Scientist: The target is a lipocalin-like domain-containing protein from Bacteroides: MIACSNNQNMLVGKWKLVNTSSPQRMNKSLEKGLIWEFNEDNTYTSSSFEGVNSQGGWRAEGSILYMTDAGIADKDNTVGEMEMIKLTEDNLTVRISNGHDWIDLMFQKMIE
The starting antibody Fv, numbered sequentially along each chain, is: VH: EVTLKESGPALVKPTQTLTLTCTFSGFSAADMFGTFGWIRQPPGKALEWLANIDFEEDKYYNPSLKNRLTISKDTSKNQVVLTMTNMDPVDTATYYCARENILGETVWGQGTMVTVSS VL: DIQMTQSPSSLSASVGDRVTITCLASEDIDDFLAWYQQKPGKAPKLLIYAADRLDSGVPSRFSGSGSGTDYTLTISSLQPEDFATYYCQQYDSDPWTFGGGTKVEIK

Co-folded model of the target and the binder:
Amino acid sequence: MIACSNNQNMLVGKWKLVNTSSPQRMNKSLEKGLIWEFNEDNTYTSSSFEGVNSQGGWRAEGSILYMTDAGIADKDNTVGEMEMIKLTEDNLTVRISNGHDWIDLMFQKMIE
Amino acid sequence: EVTLKESGPALVKPTQTLTLTCTFSGFSAADMFGTFGWIRQPPGKALEWLANIDFEEDKYYNPSLKNRLTISKDTSKNQVVLTMTNMDPVDTATYYCARENILGETVWGQGTMVTVSS
Amino acid sequence: DIQMTQSPSSLSASVGDRVTITCLASEDIDDFLAWYQQKPGKAPKLLIYAADRLDSGVPSRFSGSGSGTDYTLTISSLQPEDFATYYCQQYDSDPWTFGGGTKVEIK
């Protein structure tokens, strides 16, 4: 069953990176507690224990999460797309791929 | 496609401060977690790493040069800037900027030759 | 500082040859090792990361192996476009350091 309804609503909130498929590439972000906060106005922040790292826009269409990085210019204002291979009320896994290689980032929703 | 371009002076006098700018364009999702770096290569010699700045803006410097180097990133201008103080003729080299992304893919600029002489 | 000792410094080979380049680290670098190819007048290009993982788009004739302090780049069947200088780099600790390079020349 694909929840066609409300990936945007389910994504709204704070998500902490808790695991990756390649810890050696993200080990420092795991230790610093990387957090994505998706806001209802389609803005996001990326932060850690040390503060806000970046911000931009986001949206979800089907299983695809689109994010722009503030300050990285692009003509269509789209910086990147990731497949959400798992999205539940409490868990988000995104896959970043170039068609040959991939990495999964696994987030858990924060209780506030 | 991702591209990088270095800019800065071709000639610097001894004791002056070198400022190099890396301008980048074209990004993917993997690049949101990328690290920018500066590397140099003296004529006929091996590559030498200088500095990195990651997507969380943590900065890392070659310890043998750390008191001379400063790296910064201005994402609003798509730029990474390196300064190197107290230049000397032994610092004559081609200077490259490079970016590594979360998938381990790298791209390097064409490099810019900097000559340090009186 | 982790010293990277690369050998040989140069070699001559023919198209179709198997080529092996070695890199020795002065201490265990836990597979945090990359291999680069550099052609004259061009920037280095990543071939291998994490000791044995092939970068996207790199031909399968390139392979990396090794662990601990001893690492190897192998080209199973040398092609005309593979004549270049090759560098190893450790990224286990700061400073990230490079080997001295191996120039692969046509025999």
């Amino acid at each position: 069953m694909i929840a066609c309804s409300n990936n945007q609503n389910m994504l709204v909130g704070k998500w902490k990176l808790v695991n990756t498929s390649s810890p050696q590439r993200m080990n420092k972000s795991l230790e610093k507690g990387l957090i994505w906060e998706f806001n209802e106005d389609n803005t996001y922040t990326s932060s850690s224990f040390e503060g806000v790292n970046s911000q931009g826009g986001w949206r979800a269409e089907g299983s695809i999460l689109y994010m722009t990085d503030a300050g990285i210019a692009d003509k269509d204002n789209t910086v990147g797309e990731m497949e959400m291979i798992k999205l539940t009320e409490d868990n988000l896994t995104v896959r970043i791929s170039n068609g040959h290689d991939w990495i999964d980032l696994m987030f858990q929703k924060m209780i506030e | 496609e991702v591209t990088l371009k270095e800019s800065g002076p071709a000639l610097v006098k001894p004791t002056q401060t070198l400022t190099l700018t890396c301008t980048f364009s074209g990004f993917s999702a993997a690049d949101m977690f990328g690290t920018f770096g500066w590397i140099r290569q003296p004529p006929g010699k091996a590559l030498e790493w200088l500095a990195n700045i990651d997507f969380e803006e943590d900065k890392y410097y070659n310890p043998s040069l750390k008191n001379r180097l400063t790296i910064s990133k201005d994402t609003s201008k798509n730029q990474v800037v390196l300064t190197m103080t107290n230049m000397d003729p032994v610092d004559t080299a081609t200077y490259y900027c490079a970016r590594e992304n979360i998938l381990g893919e790298t791209v390097w600029g064409q490099g810019t030759m900097v000559t340090v002489s009186s | 500082d982790i010293q990277m000792t690369q050998s040989p410094s140069s070699l001559s080979a023919s198209v179709g040859d198997r080529v092996t380049i070695t890199c020795l680290a002065s201490e265990d670098i836990d597979d945090f090792l990359a291999w680069y190819q550099q052609k004259p007048g061009k920037a280095p290009k990543l071939l291998i990361y994490a000791a044995d993982r092939l970068d996207s788009g790199v031909p399968s004739r390139f392979s990396g192996s090794g662990s601990g302090t001893d690492y190897t780049l192998t080209i199973s069947s040398l092609q005309p476009e593979d004549f270049a200088t090759y560098y190893c780099q450790q990224y286990d600790s700061d400073p990230w350091t490079f080997g001295g390079g191996t120039k692969v020349e046509i025999k």
All structures and outcomes here are model predictions, untested by experiment.

What does heavy Glu56Ser do in the first round?

Colleague: It scores level with the start, which remains the baseline. In CDR-H2, glutamate forms a salt bridge with target Lys32 and rests against Asn53, whereas serine only grazes Asn53. That bridge therefore seems dispensable.

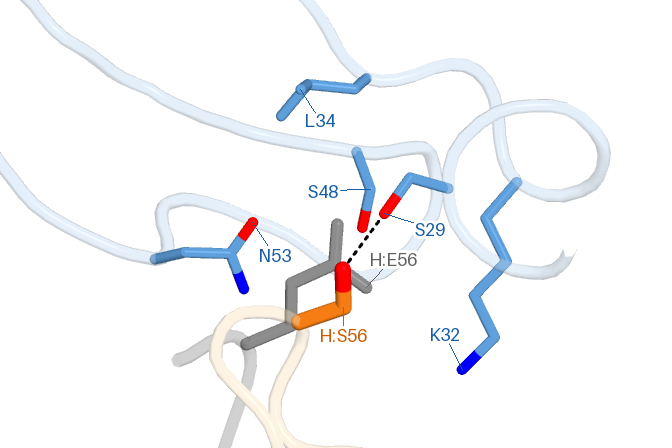
Heavy Glu56Ser, with the old side chain gray, the new one orange, and target residues including Lys32 and Asn53 blue. The close-ups each come from a single predicted structure, whose polar contacts are dashed; the description keeps to bonds found in a majority of the models.

Scientist: And next door, heavy Phe55Asp?

Colleague: The modelled interaction is about as strong, so the baseline stands. Phenylalanine only brushes target Ser29 and Asn53, and aspartate makes no lasting contact. Heavy Ile102 gains contact with target Arg25, and light Asp30 a hydrogen bond to target Gln24, without evident benefit.

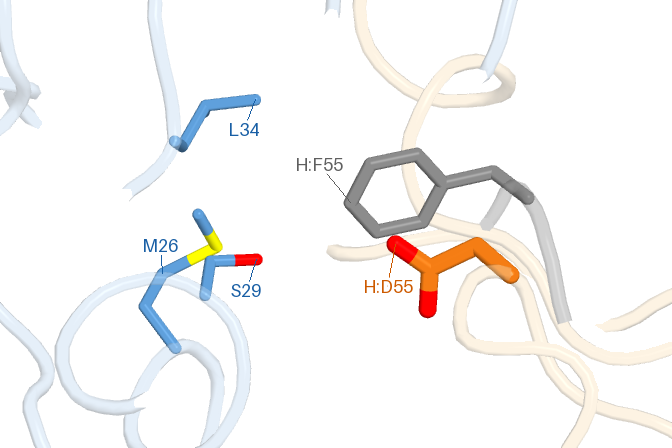
Heavy Phe55Asp beside target Met26, Ser29 and Leu34.

Scientist: What about heavy Leu103Glu, in CDR-H3?

Colleague: It scores far below the baseline and is dropped. Leucine nestles against target Ser97, Asn98, Trp102 and Ile103; with glutamate, the model cannot place the antibody reliably. Burying a charge against that partly hydrophobic patch is probably costly.

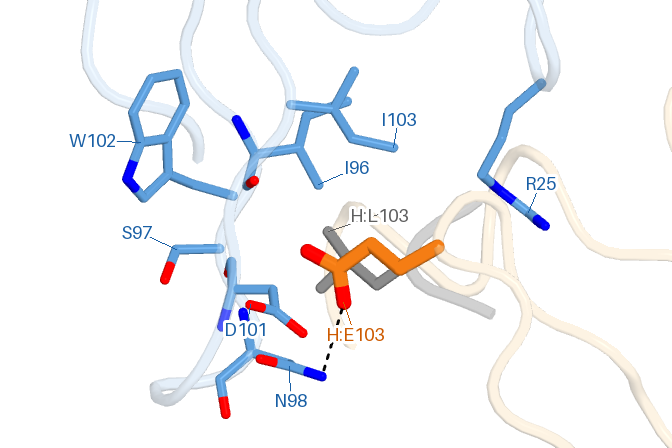
Heavy Leu103Glu with target Ser97, Asn98, Trp102 and Ile103.

Scientist: How does heavy Phe55Tyr fare?

Colleague: The modelled interaction gets stronger, making this the baseline. Tyrosine leans on target Lys28, where phenylalanine only skimmed the surface. Heavy Glu56 trades its bridge to target Lys32 for hydrogen bonds to Ser48 and the Val52 backbone, and heavy Asp58 no longer sits near the like-charged target Glu50. The gain may reflect this resettling of the loop, although light Phe32 loses contact with target Gln24.

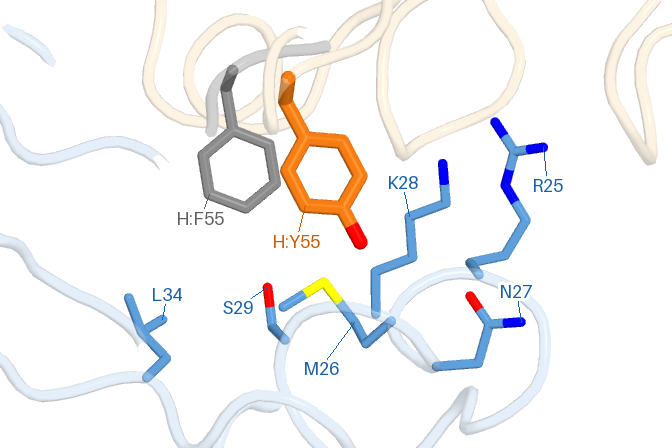
Heavy Phe55Tyr near target Arg25, Lys28 and Ser29.

Scientist: What happens with light Asp92Gln?

Colleague: The score hardly moves, and aspartate stays. This CDR-L3 position goes from grazing target Gln24 to no stable contact. Light Tyr91 also loses a backbone hydrogen bond to target Arg25, apparently at little cost.

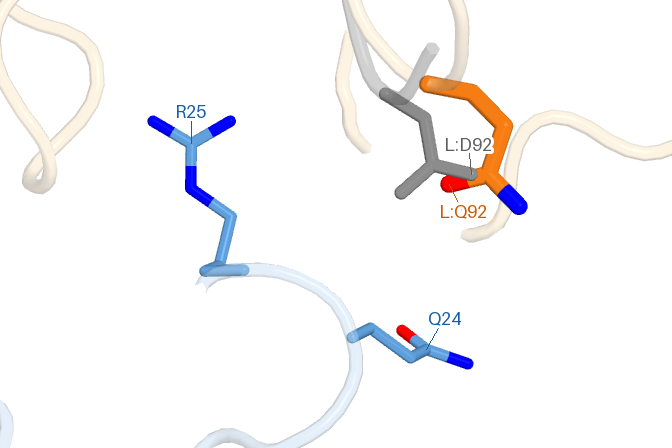
Light Asp92Gln with target Gln24 and Arg25.

Scientist: And heavy Glu56Tyr?

Colleague: This is expected to be a stronger binder and becomes the baseline. Glutamate touched target Lys28 and Lys32 and hydrogen-bonded to Ser48 and Val52. Tyrosine spreads across Lys28, Ser29, Lys32, Ser48 and Asn53, hydrogen-bonding to Ser29. Its broad ring plausibly suits the lysines' hydrocarbon stems. Heavy Tyr55 also gains a hydrogen bond to target Ser46 and contact with Asn53, while heavy Met32 reaches target Trp36.

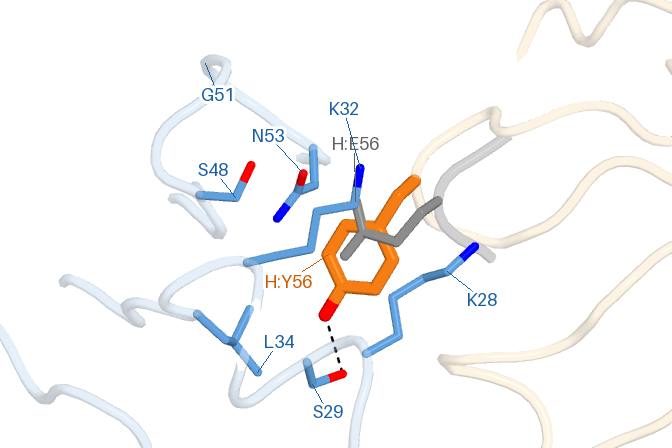
Heavy Glu56Tyr among target Lys28, Ser29, Lys32, Ser48 and Asn53.

Scientist: What does heavy Ile102Val do?

Colleague: It scores about the same and is not kept. Both residues make a backbone hydrogen bond to target Arg25 and touch Ile103. The smaller valine exchanges packing against Arg25 and Met26 for Ile96, seemingly an even trade.

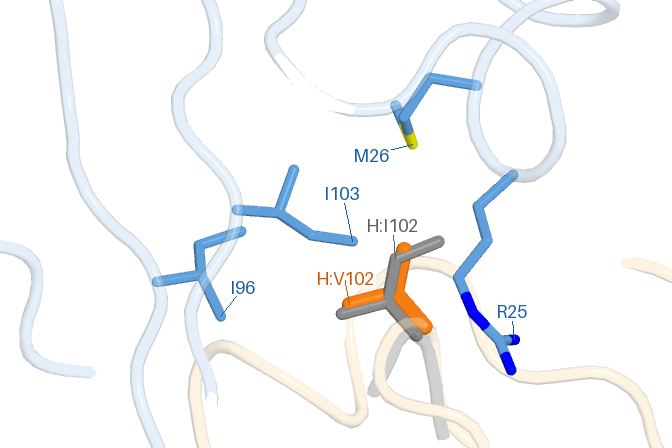
Heavy Ile102Val with target Arg25, Met26, Ile96 and Ile103.

Scientist: In CDR-H1, how about heavy Ser28Thr?

Colleague: Predicted binding is essentially unchanged, so serine remains. Either residue merely skims target Gly80, and the extra methyl seems to find nothing to fill. Elsewhere, heavy Ile102 shifts some packing from target Arg25 to Ile96.

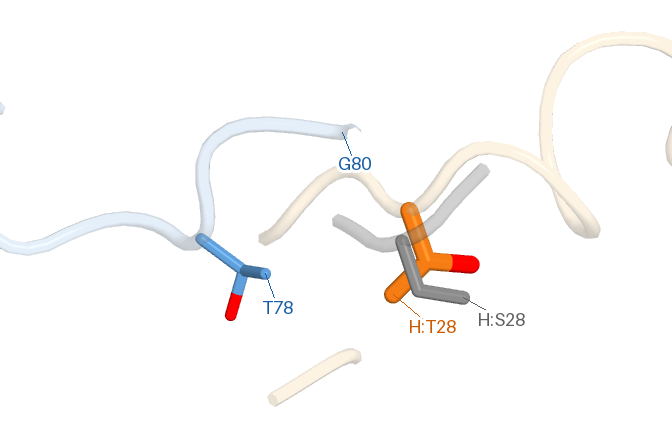
Heavy Ser28Thr beside target Thr78 and Gly80.

Scientist: What comes of heavy Tyr56Met?

Colleague: The modelled interaction gets weaker, so tyrosine stays. Of the ring's target contacts, methionine keeps only Lys32. Heavy Tyr55 picks up a hydrogen bond to target Ser29 but loses those to Ser46 and Ser54, along with its Asn53 contact. A flexible hydrophobic chain apparently cannot replace the ring and hydroxyl.

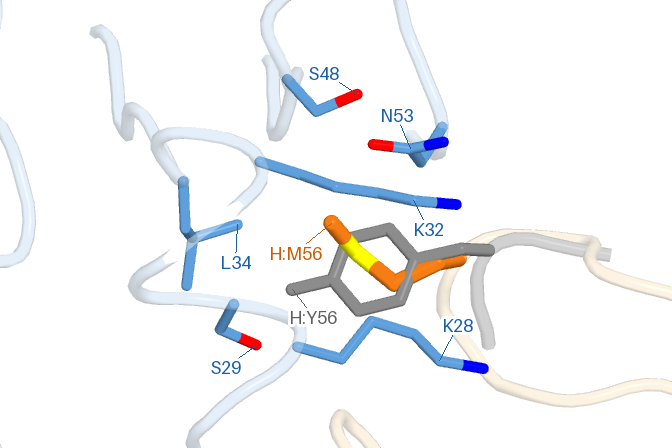
Heavy Tyr56Met with target Lys28, Ser29, Lys32 and Asn53.

Scientist: And the mutation heavy Thr35Lys?

Colleague: It ties with the baseline and is set aside. Neither side chain at this CDR-H1 position consistently reaches the target, which may be why the added charge matters so little.

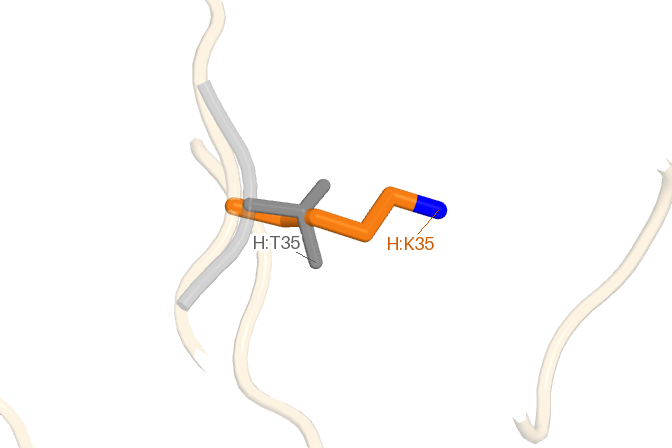
Heavy Thr35Lys, with no target residue near enough to draw.

Scientist: What about light Arg53Lys, in CDR-L2?

Colleague: By the model, it is about equally likely to bind, and arginine is retained. Both lie against target Asp101 and form a salt bridge with it, so either positive group seems to serve.

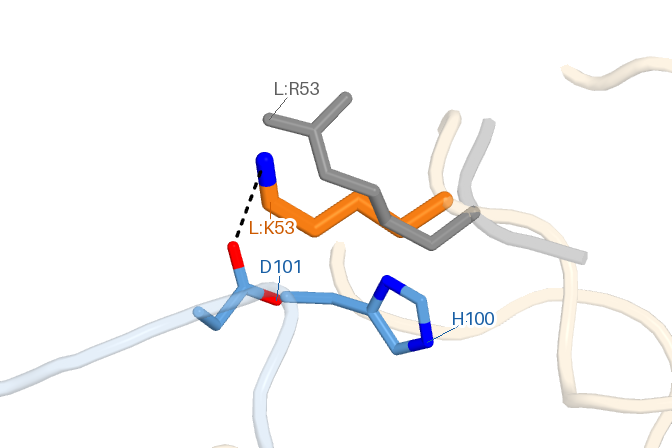
Light Arg53Lys near target His100 and Asp101.

Scientist: How does the round with heavy Ala30Thr go?

Colleague: It scores on a par with the baseline, which stands. Threonine turns a glancing contact with target Ile96 into closer packing, and heavy Ile102 shifts from target Arg25 toward Ile96. Added contact need not mean stronger predicted binding.

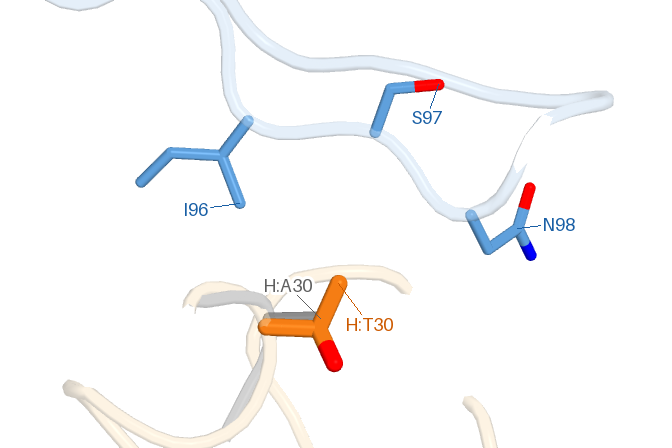
Heavy Ala30Thr with target Ile96, Ser97 and Asn98.

Scientist: And heavy Tyr56Ala?

Colleague: That is expected to be a weaker binder and is discarded. Alanine still touches target Lys28 and Lys32, adding a backbone hydrogen bond to Lys32, but loses Ser29, Ser48 and Asn53. As with methionine, heavy Tyr55 lets go of target Ser46, Asn53 and Ser54, suggesting that heavy Tyr56 helps position its neighbour.

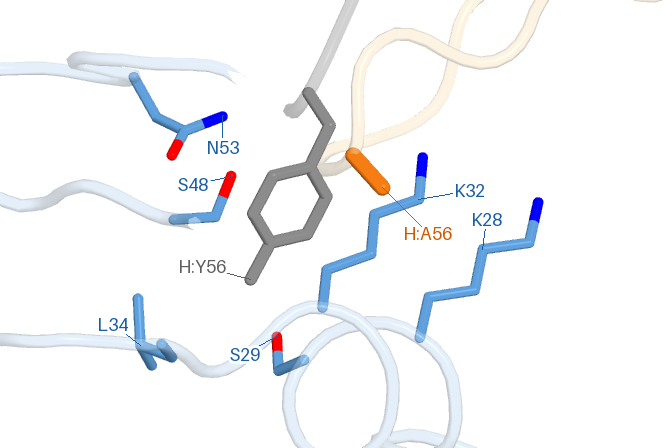
Heavy Tyr56Ala among target Lys28, Ser29, Lys32 and Ser48.

Scientist: What does light Pro95Leu do?

Colleague: It scores above the baseline and takes its place. Neither residue at this CDR-L3 position has a persistent target contact, so the contacts do not explain the gain. Replacing proline might alter the loop's shape, but that is conjecture.

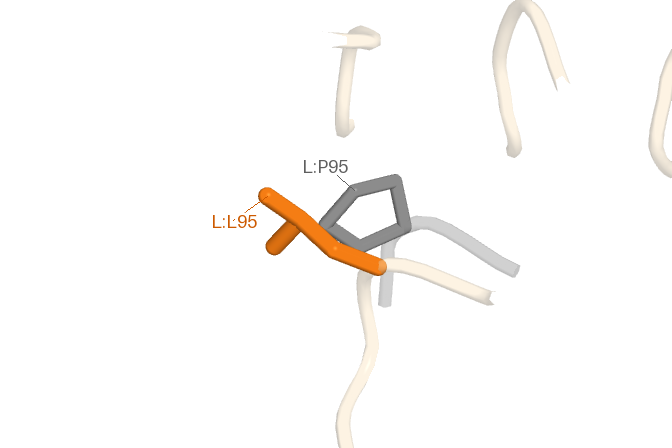
Light Pro95Leu, with no target residue within drawing distance.

Scientist: How about heavy Ser28Gly?

Colleague: The modelled strength holds steady, and serine is kept. In this baseline, its backbone hydrogen-bonds to that of target Val79, while glycine only brushes Val79 and Gly80. Contact with target Ile96 passes from heavy Ala29 to heavy Phe33, so the loop seems able to adjust.

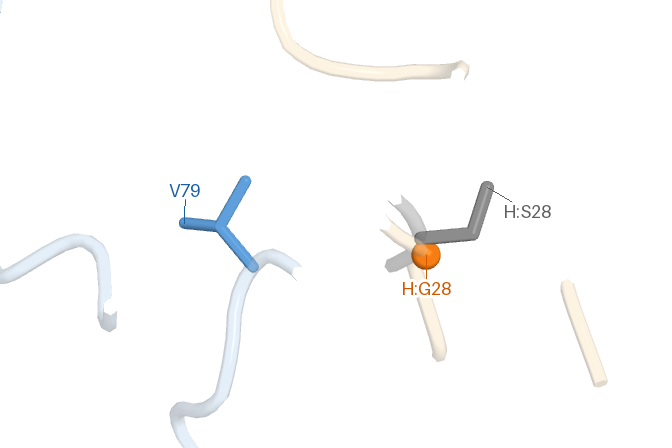
Heavy Ser28Gly beside target Val79.

Scientist: And light Phe32Leu, in CDR-L1?

Colleague: There is no appreciable change in score, so phenylalanine stays. Leucine covers the same target residues, Gln24 and Arg25, suggesting that an aromatic ring is optional here.

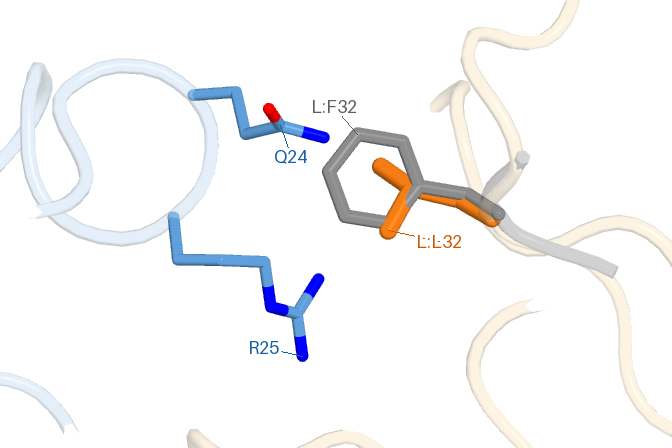
Light Phe32Leu with target Gln24 and Arg25.

Scientist: What happens with heavy Ile102Gln?

Colleague: It is expected to bind about as well, leaving the baseline in place. Glutamine gives up packing against target Arg25 and Ile103, keeps Met26, and adds a hydrogen bond to the Arg25 backbone. Its own backbone still bonds to Arg25, as with isoleucine and valine, which may explain the tolerance.

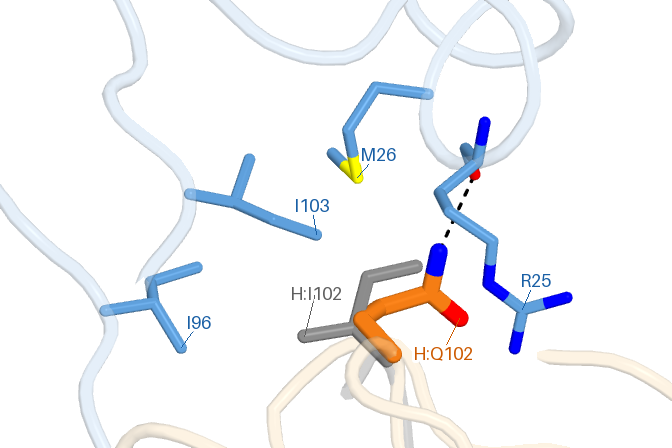
Heavy Ile102Gln near target Arg25, Met26 and Ile103.

Scientist: And light Asp30Tyr?

Colleague: The two score alike, and aspartate remains. A hydrogen bond to target Gln24 gives way to packing against the same residue, apparently of similar worth.

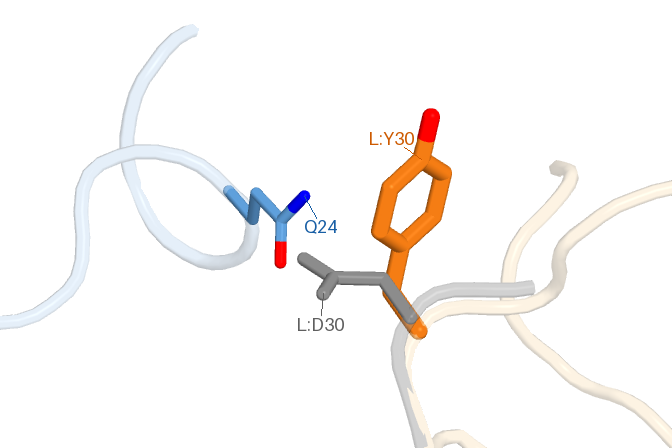
Light Asp30Tyr beside target Gln24.

Scientist: Which design comes out best overall?

Colleague: The one carrying heavy Phe55Tyr, heavy Glu56Tyr and light Pro95Leu. It scores far above the start, with a confidently predicted interface: VH: EVTLKESGPALVKPTQTLTLTCTFSGFSAADMFGTFGWIRQPPGKALEWLANIDYYEDKYYNPSLKNRLTISKDTSKNQVVLTMTNMDPVDTATYYCARENILGETVWGQGTMVTVSS VL: DIQMTQSPSSLSASVGDRVTITCLASEDIDDFLAWYQQKPGKAPKLLIYAADRLDSGVPSRFSGSGSGTDYTLTISSLQPEDFATYYCQQYDSDLWTFGGGTKVEIK

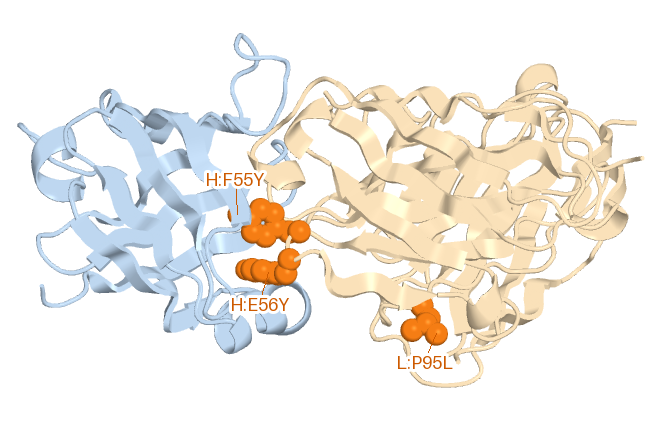
The final complex, with the target pale blue, the binder pale orange, and side chains differing from the start as orange spheres.

Scientist: So what does this target want from a binder?

Colleague: The predictions favor tyrosines at heavy 55 and 56, offering rings and hydroxyls to the target's patch of lysines, serines and Asn53. They also favor leucine at heavy 103, against target Trp102 and Ile103, and leucine at light 95, for unclear reasons.

Around these, heavy Met32 and Phe33 cover hydrophobic surface near target Trp36, while heavy Asp54, Asp58 and Glu100 pair with the target's Lys28, Lys32 and Arg25, though no round tests their importance. Heavy 28 and 102 and light 30, 32 and 53 tolerate the alternatives tried. The choices to avoid are methionine or alanine at heavy 56 and, above all, glutamate at heavy 103.